The binder covers a largely helical surface of a Ptta/En/Spm transposase from Anthemideae, where hydrophobic and aromatic side chains lie among positively charged lysines and arginines.

The target sequence: MARSTIERGSTSGSVCVREDESNAESSHARRRSNFINQAPCDQSKRKMITLDGGGFADADVSRVLTVILKNMFNGSWTTWKEVNETDRNELWVHFKHFFQWEVVSDVLVREVWEDSMKKRYPDIMSKARAESIKMAQLAGVQFDGSDFSLLKPYSPKWIESSYWEDMIDRVWNTAEWKTKSKSGRVKRRIG

The starting binder, a nanobody: QVQLVESGGGLVQPGGSLRLSCAASGFTFIDYLLLVMGWFRQAPGQGLEAVAAINPVGIKTYYADSVKGRFTISRDNSKNTLYLQMNSLRAEDTAVYYCAAYEDYISTDPEDYDYWGQGTLVTVSS

This is the structural model for those sequences.
């Protein structure tokens, strides 16, 4: 029935790790093993967080969201909407390793987590593009914001190059996206 | 002050086993969980080779082809400790083994790693 499903802290050495027949790398039904990726689930050590005005009250949350996404980035995902439910569930499982909460339901926290990922995604992508621009400049490529195809050789290390190229071609190197991005910058910078 | 300290090296015969440990100190619980951690090795006269790595939290791993099926990387997040279980050891596994860590994405490039231990010697000989 229930195998290593609950973080109990008393399980000998390997509580959160699940094993399966070799093909379930993305599955949480993986076979248990002390020799593979044993990550003890000591819930008492997780950082207690609370909700504040429909968001998370702890500054570490955005940092954790970003690191989890980078380590599990597996698609041509320019927006949160493009991350399907299966991949979102994998990200959620990892989020739960960092934090715990009381008084509020897991359902409510999941909803706030979804909103937080959606809200932070544009900044994460903006920083990925900035890093690519920096790499291109160091390589002697001048990028003035007009042709994103110049960034194709300079993917962030956490994005597979084929995904990076597709993200550029499909979204960032289109007139529609460039027009929206310029309007947003002008609006935010007028002050 | 953050530190990584390896232990568990020694002399072992071919076919034997060793378990290396890497104790991390000076990290908060969150900072430790966000680390990619890995093992690199350097045989005499050779450069650094990535042996195994494990992502934040500890669900995804990397293994060099030369060690797949024989070595297992794991992490005990409650003790801030990284392990390398080395089975079926061979003479070519003889090297100084280094624990390394940084906050980002699994990498085989040693230049990406910010924190390094001092190394522990593993000698495999009859």
């Amino acid at each position: 029935m229930a195998r290593s499903t609950i973080e109990r802290g008393s399980t000998s050495g390997s509580v959160c790790v699940r094993e399966d027949e070799s093909n379930a790398e993305s599955s949480h039904a993986r076979r248990r093993s002390n020799f593979i990726n044993q990550a003890p689930c000591d819930q008492s050590k997780r950082k207690m967080i609370t909700l504040d005005g429909g968001g998370f009250a702890d500054a570490d949350v955005s940092r954790v969201l970003t690191v989890i996404l980078k380590n599990m980035f597996n698609g041509s995902w320019t927006t949160w909407k493009e991350v399907n439910e299966t991949d979102r569930n994998e990200l959620w499982v990892h989020f739960k390793h960092f934090f715990q909460w009381e008084v509020v339901s897991d359902v409510l926290v999941r909803e706030v987590w979804e909103d937080s990922m959606k809200k932070r995604y544009p900044d994460i992508m903006s920083k990925a593009r900035a890093e690519s621009i920096k790499m291109a400049q160091l390589a002697g490529v001048q990028f003035d914001g007009s042709d994103f195809s110049l960034l194709k050789p300079y993917s962030p290390k956490w994005i597979e190059s084929s995904y990076w190229e597709d993200m550029i071609d499909r979204v960032w190197n289109t007139a529609e996206w460039k027009t929206k991005s310029k309007s947003g910058r002008v609006k935010r910078r007028i002050g | 002050q953050v530190q990584l300290v390896e232990s568990g090296g020694g002399l072992v015969q071919p076919g034997g086993s060793l378990r290396l440990s890497c104790a991390a100190s000076g990290f908060t619980f969150i900072d430790y969980l966000l680390l990619v951690m890995g093992w690199f090795r350097q045989a005499p006269g050779q450069g650094l080779e990535a042996v195994a790595a494990i992502n934040p939290v500890g669900i995804k791993t990397y293994y060099a082809d030369s060690v797949k099926g024989r070595f297992t990387i794991s992490r005990d997040n409650s003790k801030n400790t990284l392990y390398l279980q080395m089975n079926s050891l061979r003479a070519e596994d003889t090297a100084v083994y280094y624990c390394a860590a940084y906050e980002d994405y699994i990498s085989t490039d040693p230049e990406d790693y910010d924190y390094w231990g001092q190394g522990t010697l593993v000698t495999v000989s009859s």

Numbering is sequential along each chain, not by an antibody scheme. All structures and outcomes are computed predictions, not measurements. Each variant mutates the best binder so far, called the reference, and is compared with it.

What does leucine in place of Tyr105, in CDR3, do to predicted affinity?

Result: Nothing meaningful, so tyrosine stays. Leucine touches the same target residues, Lys70, Asn71, Lys157 and Trp158, while a shifted pose gains and loses contacts elsewhere.

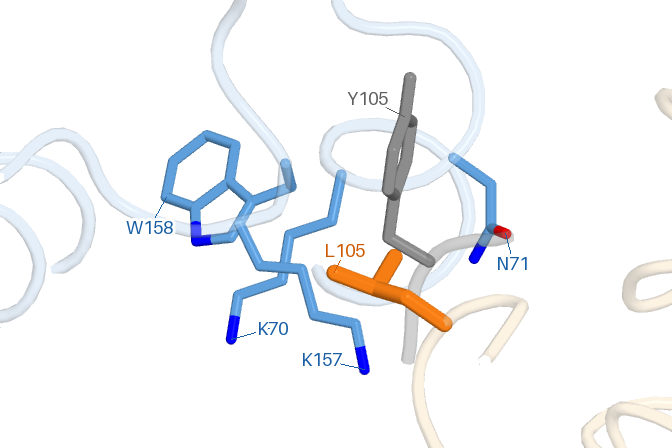
Leucine (orange) in place of Tyr105 (gray), with target Lys70, Asn71, Lys157 and Trp158 (blue). Each close-up shows one of several predicted models, with close polar atoms joined by dashes; the description keeps to bonds found in a majority of the models.

Does lysine in place of Asp104, in CDR3, tend to improve or spoil modelled binding?

Result: It spoils it badly, and aspartate stays. Asp104 forms a salt bridge with target Lys70 and a backbone hydrogen bond to Asn71. The variant cannot be placed reliably, perhaps because the lysines repel.

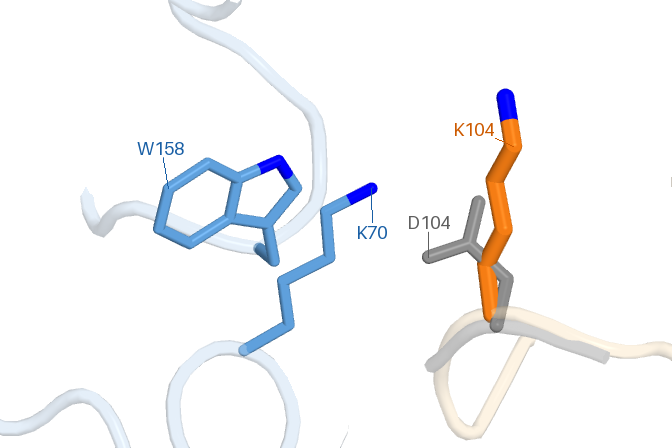
Lysine in place of Asp104, laid onto the reference pose beside target Lys70 and Trp158.

What affinity change is expected with phenylalanine in place of Val57, in CDR2?

Result: An increase, making this the reference. Valine touches target His94, His97 and Phe98. In a shifted pose, phenylalanine trades His97 for Val67, Ile68 and Asn71, probably filling this largely hydrophobic patch better.

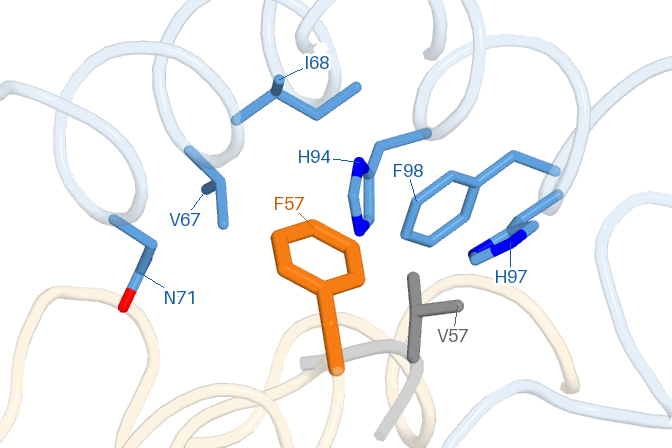
Phenylalanine in place of Val57, with target Val67, Ile68, Asn71, His94, His97 and Phe98.

What do asparagine in place of Ile30 (CDR1) and aspartate in place of Glu103 (CDR3) do to predicted affinity?

Result: They lower it sharply, and neither is kept. In the reference, Ile30 rests against target Lys47, Asp60, Phe98 and Phe99, while Glu103 pairs with target Arg63 and touches Val67. The variant has no dependable pose, and either mutation could be responsible.

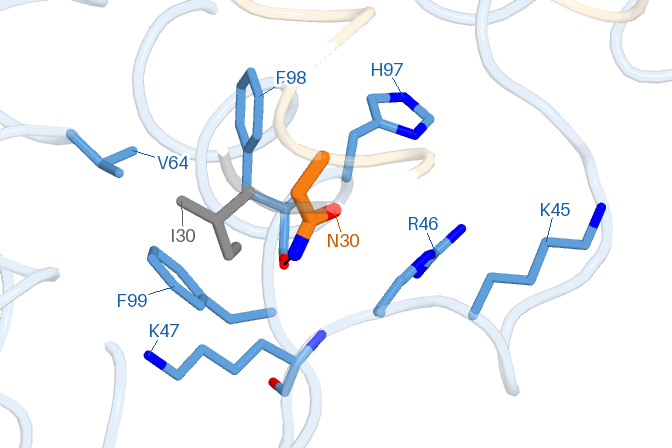
Asparagine in place of Ile30, near target Lys47, Phe98 and Phe99.

Is aspartate in place of Glu103, alone, predicted to help or harm binding?

Result: It harms it, so glutamate stays. The shorter acid keeps the salt bridge to target Arg63 but loses Val67 as the pose shifts, suggesting that reach matters. The milder loss implies that Asn30 adds to the damage in the double mutation.

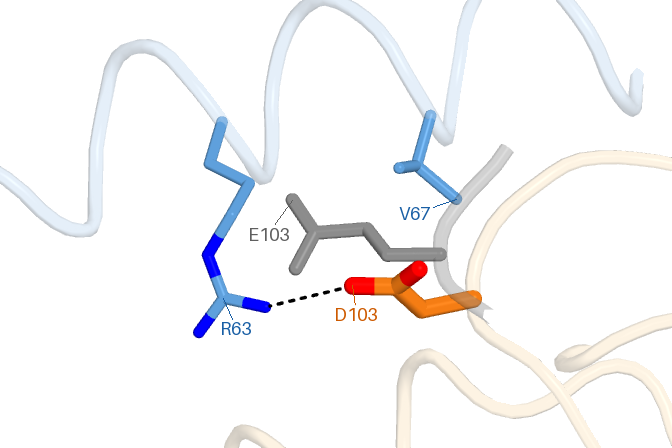
Aspartate in place of Glu103, with target Arg63 and Val67.

What is the expected affinity change for tyrosine in place of Asp31, in CDR1?

Result: A large decrease, and the reference stands. Asp31 also forms a salt bridge with target Arg63. A bulky neutral ring cannot, which may explain why no reliable pose emerges.

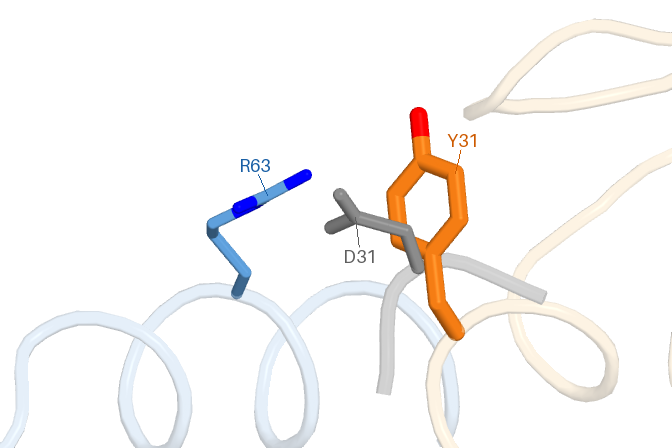
Tyrosine in place of Asp31, with target Arg63.

What does serine in place of Asn55, in CDR2, do to computed affinity?

Result: It raises it, and serine is carried forward. Both residues only graze target Asn71, so local contacts do not explain the gain. The pose shifts, bringing binder Ser107 against target Lys157.

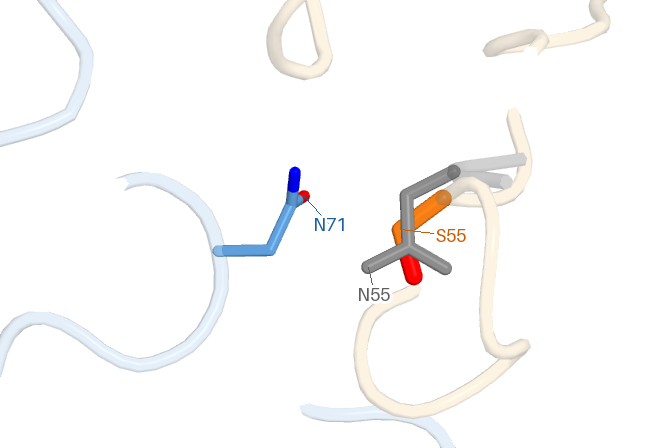
Serine in place of Asn55, with target Asn71.

Does arginine in place of Glu103 improve or spoil predicted binding?

Result: It spoils it severely and is dropped. The salt bridge to target Arg63 gives way to neighbouring positive charges, which probably repel. The binder shifts, losing packing against target Val67 and some against Asn71 and Lys157.

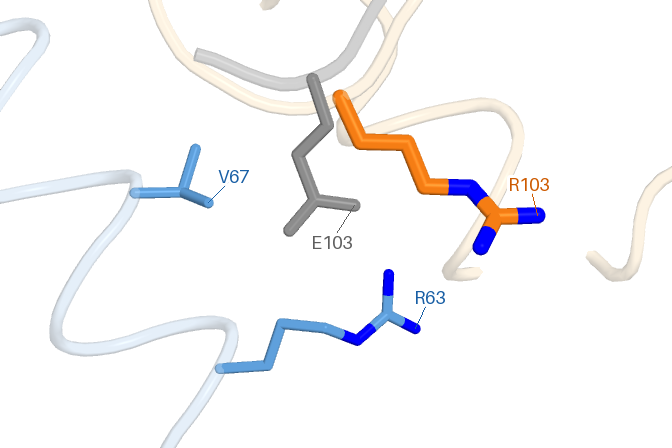
Arginine in place of Glu103, with target Arg63 and Val67.

What affinity change is expected with glutamate in place of both Lys60 (CDR2) and Asp104?

Result: A large decrease, so neither is kept. In the reference, Lys60 only brushes target Glu7, Arg8, Gly9 and Asn71, while Asp104 pairs with target Lys70. The variant cannot be placed with confidence, and the effects of the charge reversal and the longer acid cannot be separated.

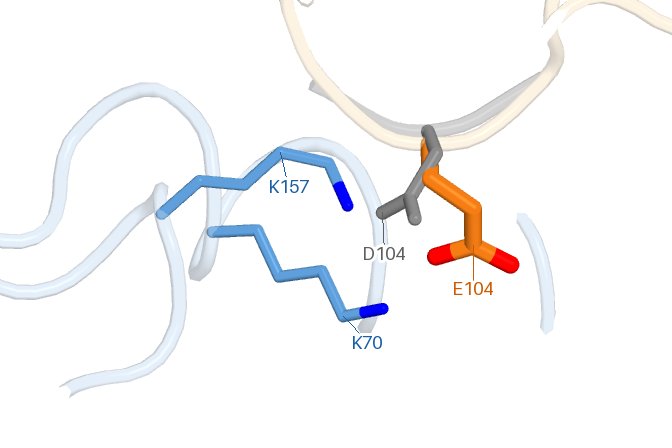
Glutamate in place of Asp104, laid onto the reference pose beside target Lys70 and Lys157.

What does glutamate in place of both Lys60 and Tyr105 do to predicted affinity?

Result: It lowers it greatly, and the reference stands. Tyr105 lies against target Asn71, Lys157 and Trp158, whereas the variant has no trustworthy pose. Losing the ring may matter, but so may Glu60, shared with the previous variant.

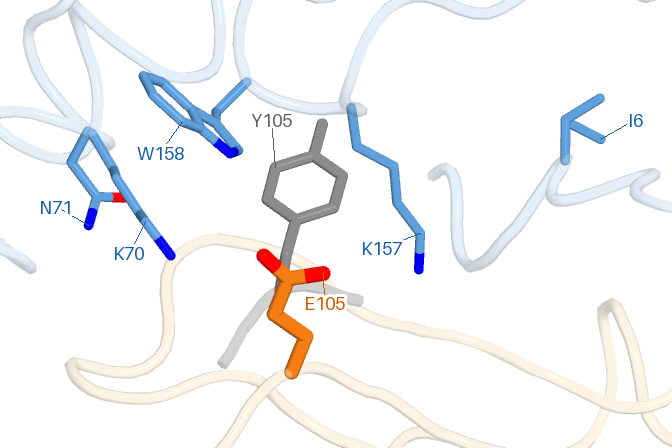
Glutamate in place of Tyr105, near target Asn71, Lys157 and Trp158.

Does glycine in place of Tyr62, in CDR2, strengthen or weaken modelled binding?

Result: It weakens it, so tyrosine stays. The ring meets target Ile6, whereas glycine makes no lasting contact. The pose shifts and binder Ser107 leaves target Lys157, suggesting that the ring helps position the binder.

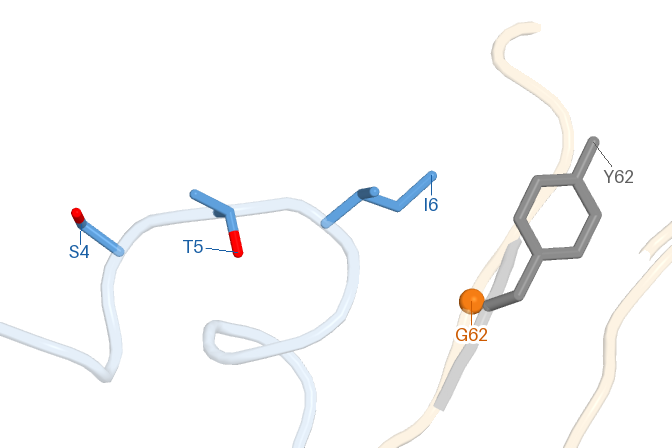
Glycine in place of Tyr62, with target Ser4, Thr5 and Ile6.

What affinity change is expected with tyrosine in place of Phe29 (CDR1) and threonine in place of Ile59 (CDR2)?

Result: An increase, and both join the reference. Phe29 touches target Lys45; in a shifted pose, tyrosine adds Pro40, Arg46 and a hydrogen bond to the His97 backbone. Ile59 packs against target Met72 and His94 and shares a backbone hydrogen bond with Gly9, whereas threonine merely skims target Asn34 and Phe35. Neither mutation can be credited alone.

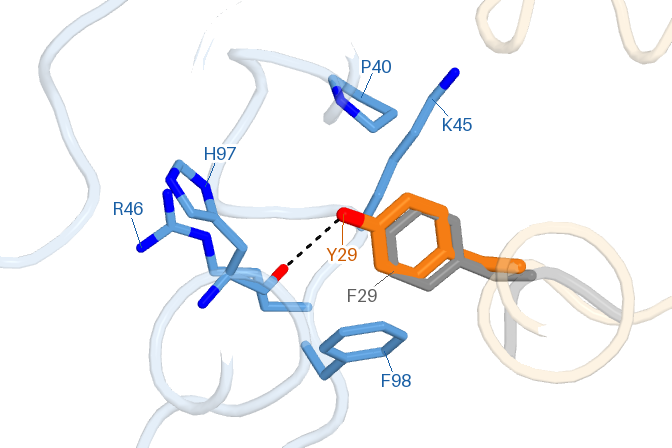
Tyrosine in place of Phe29, with target Pro40, Lys45, Arg46, His97 and Phe98.

What does tyrosine in place of Asp112, in CDR3, do to computed affinity?

Result: It holds about steady, and aspartate stays. The pose shifts and the salt bridge to target Lys157 disappears, with tyrosine finding no stable partner, so that pairing seems dispensable.

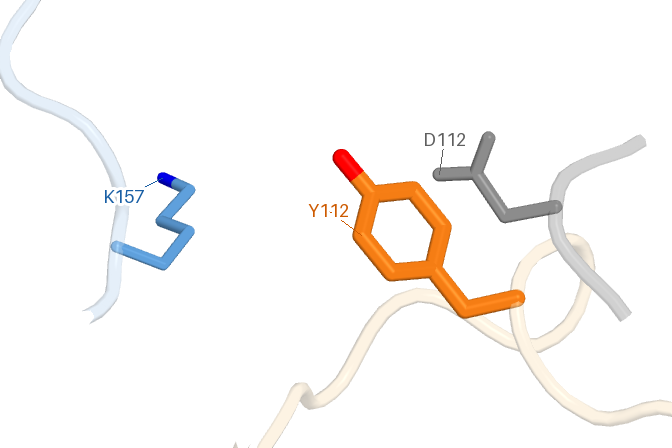
Tyrosine in place of Asp112, with target Lys157.

Does valine in place of Ile30 tend to improve or spoil predicted binding?

Result: It improves it and is carried forward. Valine keeps target Lys47, Asp60 and Phe98 but loses Phe99, while binder Tyr29 gains target Phe98. The smaller side chain may let its neighbour settle closer.

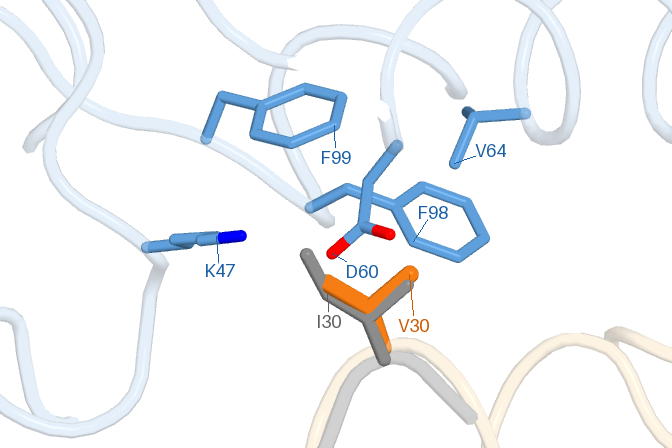
Valine in place of Ile30, with target Lys47, Asp60, Val64, Phe98 and Phe99.

What is the expected affinity change for aspartate in place of Ser107, in CDR3?

Result: A decrease, so serine stays. Its hydrogen bond to target Lys157 is replaced by packing and a salt bridge, so the contacts do not explain the loss.

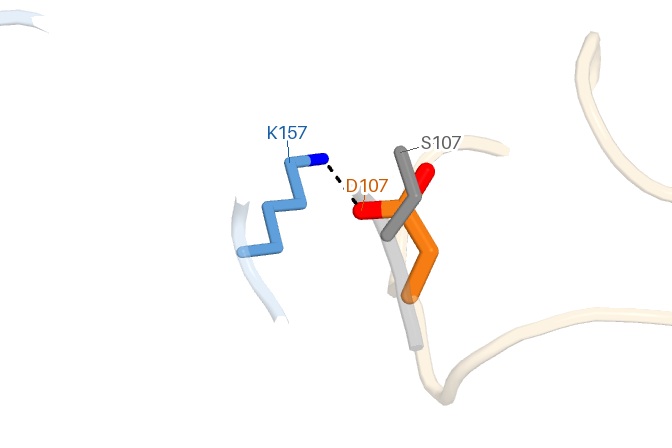
Aspartate in place of Ser107, with target Lys157.

What does tryptophan in place of Ser107 do to predicted affinity?

Result: It lowers it and is dropped. Tryptophan leans on target Lys157 without serine's hydrogen bond. As the pose shifts, binder Tyr105 gains target Lys70, but binder Glu103 loses target Val67. Both replacements suggest that a small, neutral side chain fits best.

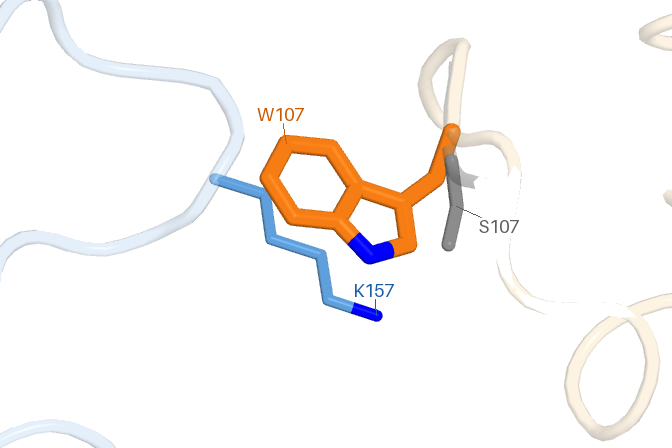
Tryptophan in place of Ser107, with target Lys157.

Does glycine in place of Tyr105 help or harm modelled binding?

Result: It harms it greatly, and tyrosine stays. Glycine loses target Lys157 and scarcely reaches Asn71 and Trp158, while binder Phe57 and Glu103 lose some packing in the shifted pose. Since leucine is tolerated, bulk seems to matter more than aromaticity.

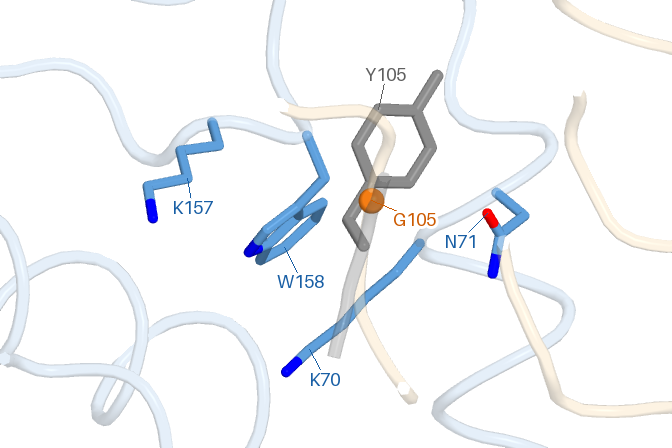
Glycine in place of Tyr105, with target Lys70, Asn71, Lys157 and Trp158.

The best design carries the mutations to Tyr29, Val30, Ser55, Phe57 and Thr59. Its interface is modelled with confidence, and it is predicted to bind far better than the start.

Its sequence: QVQLVESGGGLVQPGGSLRLSCAASGFTYVDYLLLVMGWFRQAPGQGLEAVAAISPFGTKTYYADSVKGRFTISRDNSKNTLYLQMNSLRAEDTAVYYCAAYEDYISTDPEDYDYWGQGTLVTVSS

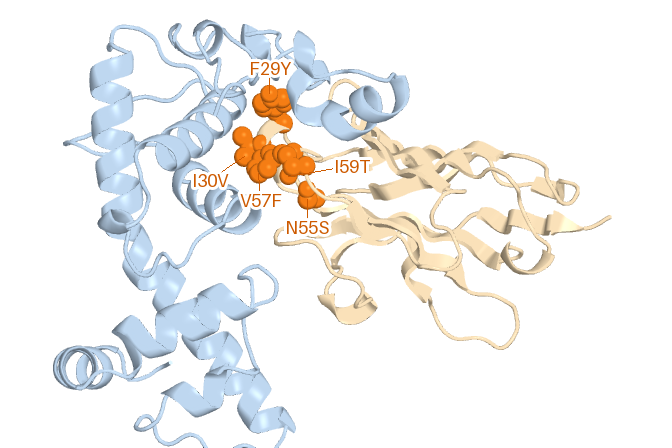
The final complex, with the target pale blue, the binder pale orange and side chains that differ from the start as orange spheres.

The predictions favor hydrophobic packing flanked by well-placed acids. Binder Val30, Leu33, Leu34, Pro56 and Phe57 cover the target surface around Val64, Val67, Ile68 and Phe98, with a compact side chain preferred at position 30 and an aromatic one at 57. Binder Asp31 and Glu103 pair with target Arg63, and binder Asp104 with target Lys70. Elsewhere on the binder, the predictions favor a bulky, largely nonpolar residue at 105, tyrosine over glycine at 62, serine at 55 and 107, and Tyr29 together with Thr59.

They disfavor positive charge at binder positions 103 and 104, shortening Glu103, trading Asp31 for tyrosine, and stripping contact rings down to glycine. Extra negative charge is no general remedy either: despite the basic surface, a salt bridge to target Lys157 brings no evident predicted benefit.